A tyrosine sits on a loop of the target, a DUF6883 domain-containing protein from Chloroflexota, beside a stretch of hydrophobic strand residues bordered by charged side chains. A helical minibinder of 71 residues is modelled against this site. Every structure and binding effect described here is a computed prediction, not an experimental finding.

Target sequence: MRIIGEVVIPPDKLSRYLLVWRPKSDKSQFLAQAGFTTQNTTDLDRALRRLVIENDAIPDRRDEYGQFVQIEGLLTGPSATLHVVIVWIRPANDARFRFVTLKPAR

Starting binder: DEEEELEFFIDLVEYTEDLAEDMGIYMSMSDIQYAASYLLKLYEKDRISRPRIVRLMRRYIRRNYGQYLIQ

Structure prediction before any mutation:
Amino acid sequence: MRIIGEVVIPPDKLSRYLLVWRPKSDKSQFLAQAGFTTQNTTDLDRALRRLVIENDAIPDRRDEYGQFVQIEGLLTGPSATLHVVIVWIRPANDARFRFVTLKPAR
Amino acid sequence: DEEEELEFFIDLVEYTEDLAEDMGIYMSMSDIQYAASYLLKLYEKDRISRPRIVRLMRRYIRRNYGQYLIQ
């Protein structure tokens, strides 16, 4: 299916989680390969929204919290393109999909 | 509050994925979602502390998915 409409990407997920280096399960070095840093979080926000528009969402598990979907696609940054899987949830009481996490494809 | 519970659930999903990766154990996203839901219910029912949630999640992953350790 294709997600239509605006998605919710909490800014703190970008600035405090994805782009901040961590000693374990770090995503920031992966994202830095494409040029995403804490200095250009709006570029990451825009790239994530573009990925949603360009790719199909594959339904996953549904429970009392909502419907999970996964979107596999290309995340294009300032200096390179990454192959990723993005996880989204549509909460039971909201029409909008909300960003959950991202990981490298494969 | 439903919004606060949803946000905590999403954080638990994120944490569960990170923990499985740190342990070198494969879990599908559906497995991660289920594990997070299970732990959230224990947190709410038994009012367990955050350090205990971490220990319980690590034990849960090892016991239920340890056979999928990535070599």

The binder's first helix runs from the target's N93 past Y65, I89 and V100 to S25, while its second faces the target's R61, E64 and F68. Each trial alters the incumbent, the best design so far. Changed residues always belong to the binder, and the partners they touch belong to the target.

Q: What do E5M, D22Y and S30K do? E5 hydrogen-bonds to Y65, D22 lies against K24 and hydrogen-bonds to S25, and S30 only grazes D60 and R61.

A: The variant is predicted to bind worse. It has no reliable modelled pose, so its contacts are unknown. Giving up polar anchors at both ends of the first helix may contribute.

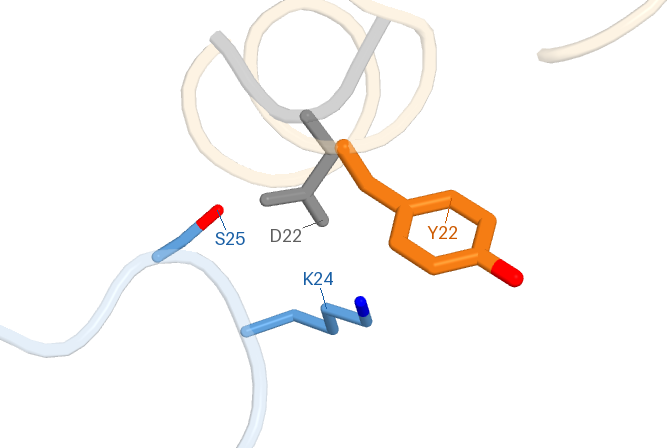
D22Y is shown near target K24 and S25, with the old side chain gray, the new one orange and target residues blue. Dashes in these pictures mark polar contacts in a single prediction; the description keeps to bonds found in a majority of the models.

Q: How about E2A, S30R and Q33E? E2 hydrogen-bonds to N93, S30 skims D60 and R61, and Q33 rests on R61 and F68.

A: Predicted affinity stays about level, and the incumbent stands. R30 forms a salt bridge with D60, but E33 brings a negative charge near that same aspartate, and A2 lets go of N93. Gains and losses may cancel.

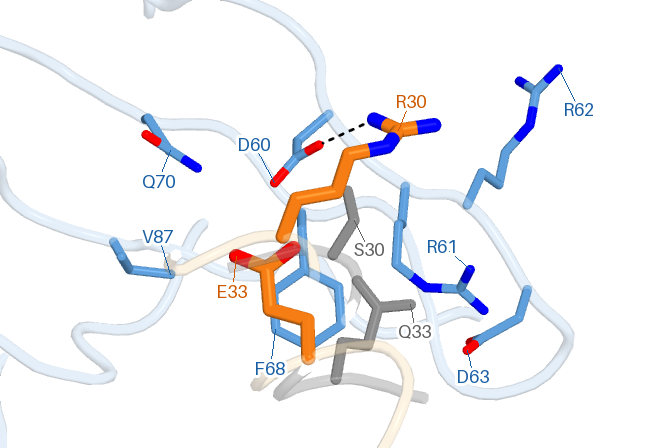
Q33E and S30R are shown with target D60, R61 and F68.

Q: What follows from L6K, S37Q and L40P? L6 contacts P91, S37 brushes the stretch from D63 to Y65, and L40 leans on Y65.

A: A weaker binder is expected, and its placement is too uncertain to read contacts from. Proline tends to disrupt a helix and lysine puts charge on a nonpolar contact, so either could be responsible.

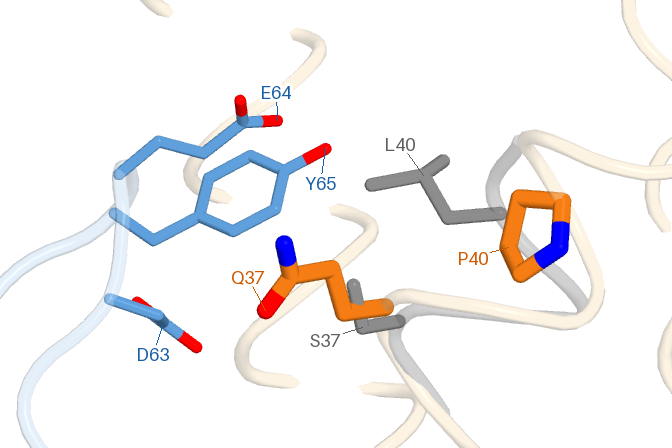
S37Q and L40P are shown with target D63, E64 and Y65.

Q: Next come E14Q, M29Q and K41R. E14 pairs with K13 and touches Y17, M29 lies on Q70 and V87, and K41 pairs with E64. What happens?

A: Predicted affinity increases greatly, and this becomes the incumbent. Q14 keeps Y17 and hydrogen-bonds to the backbone of V100, while the binder's E7 now pairs with K13. Q29 retains the old packing and adds a hydrogen bond to K103. R41 bridges D63 and E64 and rests on Y65, despite approaching the positive R61. Adding polar bonds while preserving packing probably helps, though no change can be credited alone.

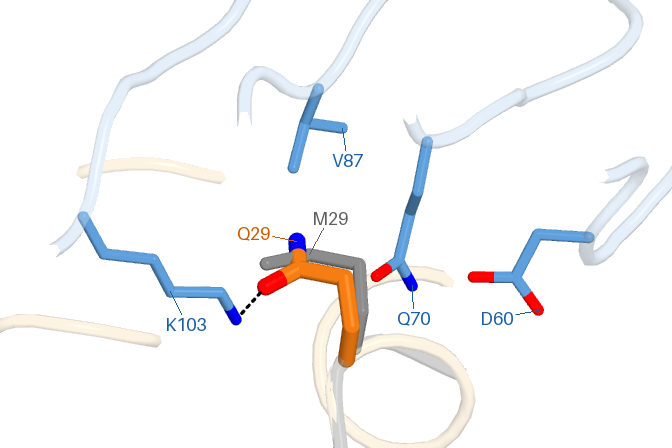
M29Q is shown with target Q70, V87 and K103.

Q: Where do Q14M, E21N and S37F lead? Q14 holds Y17 and the V100 backbone, E21 hydrogen-bonds to S25, and S37 hydrogen-bonds to D63 beside Y65.

A: This design is predicted to bind far more weakly. M14 still touches Y17 but cannot make the backbone bond, N21 disengages, and F37 lies along D63, E64 and Y65 without a hydrogen bond. Nonpolar bulk seems a poor substitute for these directional contacts.

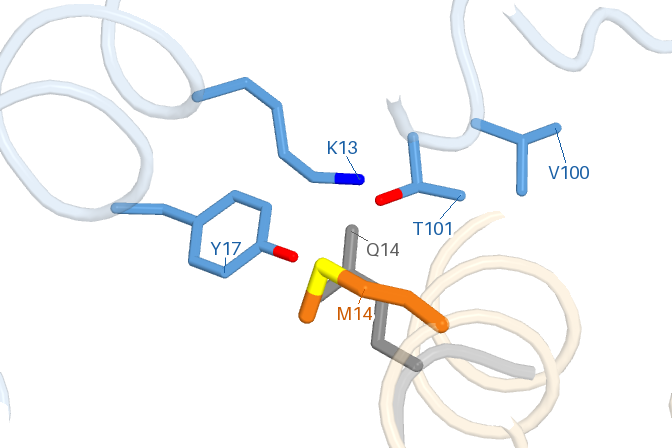
Q14M is shown with target Y17 and V100.

Q: What is the effect of F9M, R41H and R58K? F9 sits against Y65, F68 and I89, R41 bridges D63 and E64, and R58 lies near the like-charged K24.

A: Together they are expected to hurt badly. M9 keeps Y65 and F68, K58 stays clear of the target, and H41 only hydrogen-bonds to E64. Histidine is shorter than arginine and mostly neutral, making the lost salt bridges a plausible cause.

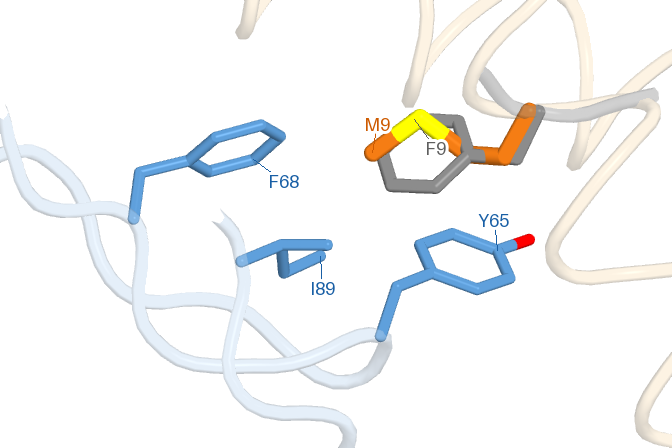
F9M is shown with target Y65, F68 and I89.

Q: Consider E3Q, I10V and E21Q. E3 pairs with R98, I10 nestles against I89, R98 and V100, and E21 hydrogen-bonds to S25. How does the variant fare?

A: Predicted affinity decreases sharply. Q3 hardly reaches R98, Q21 merely grazes K27, and V10 retains only V100. The bond from the binder's Q14 to the V100 backbone also goes. Less charge and a smaller central side chain probably loosen the first helix.

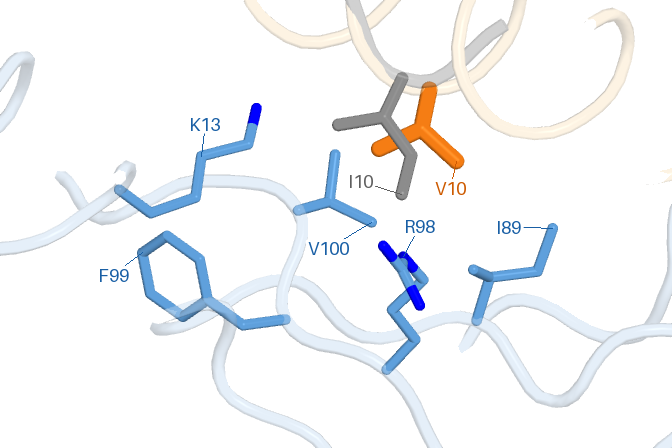
I10V is shown with target I89, R98 and V100.

Q: What about E7D, D18G and E21K? E7 bridges K13 and R98, D18 pairs with R22 and hydrogen-bonds to S25, and E21 also holds S25.

A: The prediction is for much worse binding, with no dependable pose. Possible reasons are aspartate's shorter reach, glycine's tendency to destabilize helices, and a new lysine facing an already positive loop.

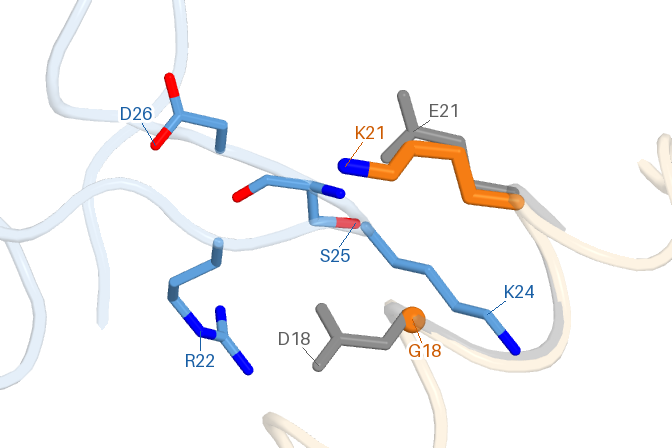
E21K and D18G are shown with target R22, K24 and S25, with the variant laid onto the earlier design's pose.

Q: How do E17D, E21L and Q33N compare? E17 pairs with K27, E21 holds S25, and Q33 hydrogen-bonds to D60 while touching R61 and F68.

A: The variant is predicted to bind about as well, and the changes are not kept. D17 switches to K103, L21 rests on S25, and N33 keeps D60 and F68. The binder's S30 gains hydrogen bonds to D60 and R61. These may offset the losses, and the hydrogen bond from position 21 appears dispensable here.

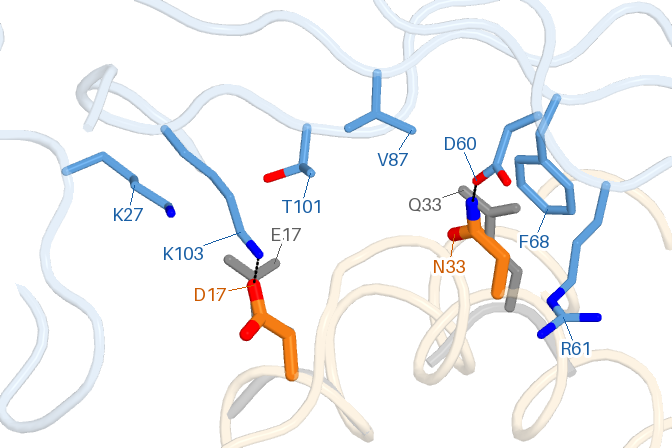
Q33N and E17D are shown with target K27, D60, F68 and K103.

Q: What results from E7H, Y34F and R58K? E7 bridges K13 and R98, Y34 lies on R61, and R58 is close to K24.

A: A far weaker binder is expected. F34 preserves the R61 contact, but neither H7 nor K58 engages the target, and the binder's Q14 loses its backbone bond. Removing the acid between two positive partners is a likely cause, although R58K has appeared only in much weaker variants and cannot be cleared.

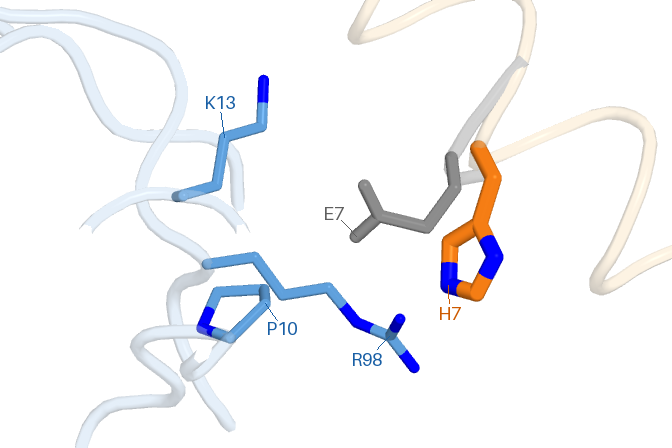
E7H is shown with target K13 and R98.

Q: Now take F9Y, I10V and Q33M. F9 touches Y65, F68 and I89, I10 touches I89, R98 and V100, and Q33 meets D60, R61 and F68. What is the outcome?

A: These changes are expected to hurt greatly. Y9 hydrogen-bonds to D63, and M33 spreads from R61 to D63 while keeping F68. Yet V10 again holds only V100, and again the binder's E7 loses K13 and its Q14 loses the V100 backbone. The repetition suggests that isoleucine helps seat the helix, though valine is never tested alone.

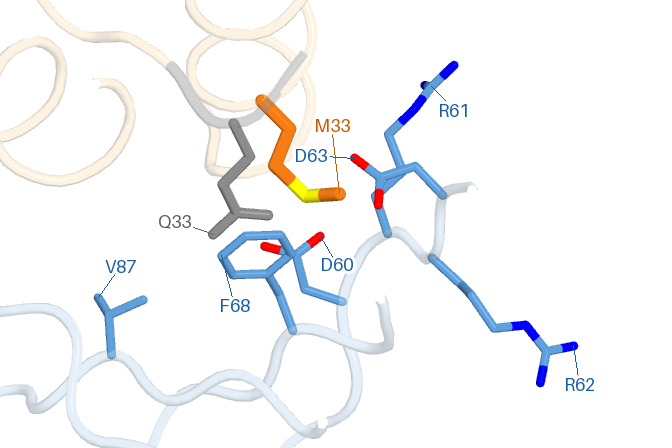
Q33M is shown with target D60, R61, D63 and F68.

Q: What do D18Q, D22E and Q33T bring? D18 bonds with R22 and S25, D22 lies against K24, and Q33 meets D60, R61 and F68.

A: The design is predicted to bind more tightly and takes over as incumbent. Q18 rests on K24 and S25 without the salt bridge, E22 stays on K24, and T33 hydrogen-bonds to R61 while keeping F68. The contacts do not clearly explain the gain, though glutamine and glutamate generally suit helices better than aspartate.

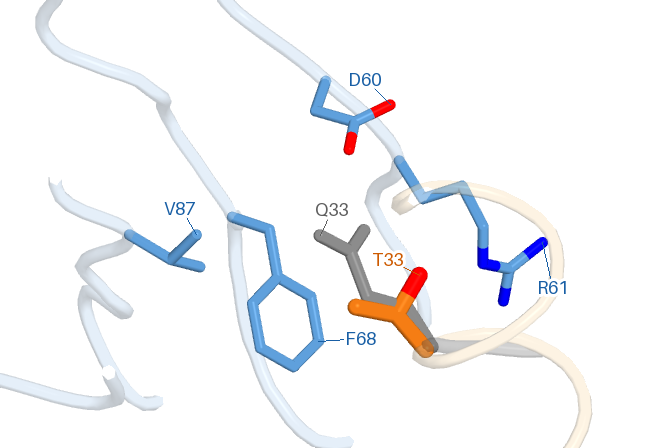
Q33T is shown with target D60, R61 and F68.

Q: And E2Y, L40M and R41Y? E2 hydrogen-bonds to N93, L40 leans on Y65, and R41 bridges D63 and E64 while touching Y65.

A: Predicted affinity decreases steeply. Y2 lies on N93 and M40 on Y65, but Y41 has no lasting partner, and the binder's F9 and I10 slip off I89. As with histidine earlier, the acidic patch seems to miss a long, positive side chain.

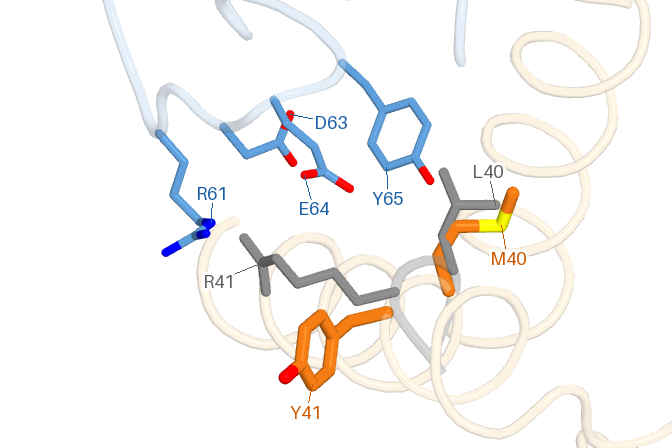
R41Y and L40M are shown with target D63, E64 and Y65.

Q: What comes of L6I, F9L and Y34E? L6 touches P91 and R98, F9 touches Y65, F68 and I89, and Y34 lies on R61.

A: This variant is predicted to bind better and replaces the incumbent. I6 contacts Y65 and P91, L9 keeps only Y65, and the binder's E5 returns to that ring. E34 rests on R61, complementing its charge without a modelled salt bridge. A closer fit around Y65 may outweigh the packing surrendered.

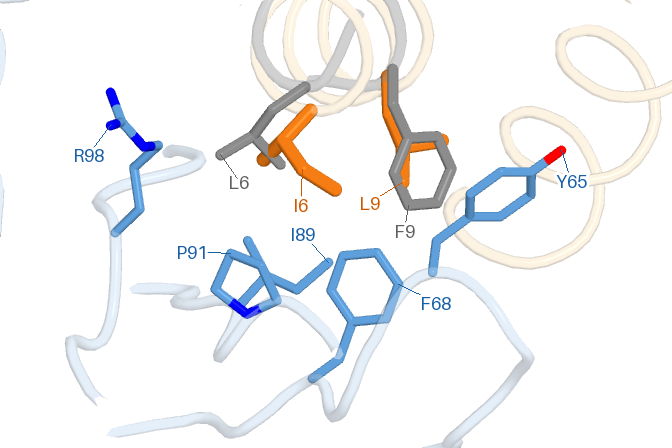
L6I and F9L are shown with target Y65, F68, I89 and P91.

Q: How do L9M, V13Y and Q18N fare? L9 sits on Y65, V13 on V100 and Q18 on K24.

A: Much weaker binding is predicted. M9 adds I89 and the binder's Y13 reaches F68 and T101, but N18 scarcely touches the loop, and the binder's E5 and I6 leave Y65. The large ring at position 13 may displace the helix, though methionine at position 9 also featured in an earlier decline.

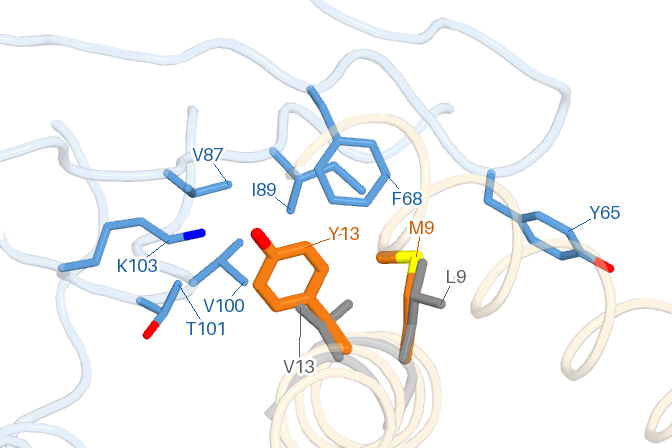
V13Y and L9M are shown with target Y65, F68, I89 and V100.

Q: What do E5Q, M23L and R62E do? E5 rests on Y65, while the binder's M23 and R62 have no regular target partners.

A: Predicted affinity is essentially unchanged, so the incumbent remains. Q5 still rests on Y65 and the other positions stay out of contact, suggesting that this packing does not need a charge.

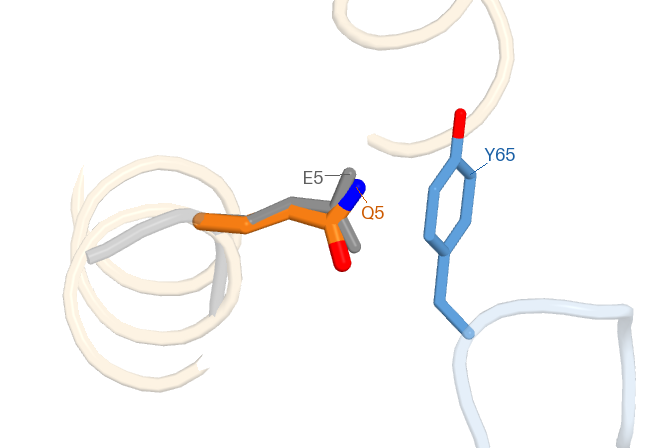
E5Q is shown with target Y65.

The best design overall carries E14Q, M29Q and K41R, then D18Q, D22E and Q33T, then L6I, F9L and Y34E. It is predicted to bind far better than the start, with a confidently modelled interface.

Final binder: DEEEEIEFLIDLVQYTEQLAEEMGIYMSQSDITEAASYLLRLYEKDRISRPRIVRLMRRYIRRNYGQYLIQ

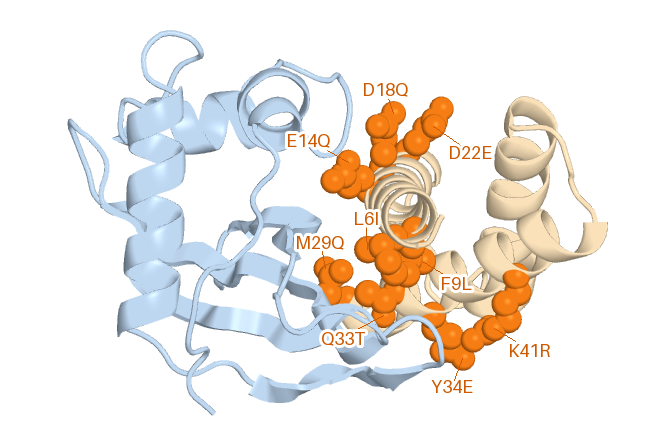
The final complex shows the target in pale blue and the binder in pale orange, with side chains that differ from the start as orange spheres.

The predictions favor compact aliphatic residues at the centre: binder I6, L9 and L40 around target Y65, and binder I10 and V13 against target V100, with I10 also reaching I89. They favor acids at binder positions 3, 7 and 11 facing target R98 and K13, and arginine at 41 facing target E64. Binder Q14 and Q29 supply hydrogen bonds to the target's V100 backbone and K103. Long polar side chains at binder positions 18 and 21 suit the target's K24 and S25, while binder T33 and E34 suit its R61.

Because changes come in groups, each preference is an inference. The predictions argue against shrinking binder I10, replacing E7 or R41, adding aromatic bulk at 13 or 37, and putting proline or glycine into the contact helices.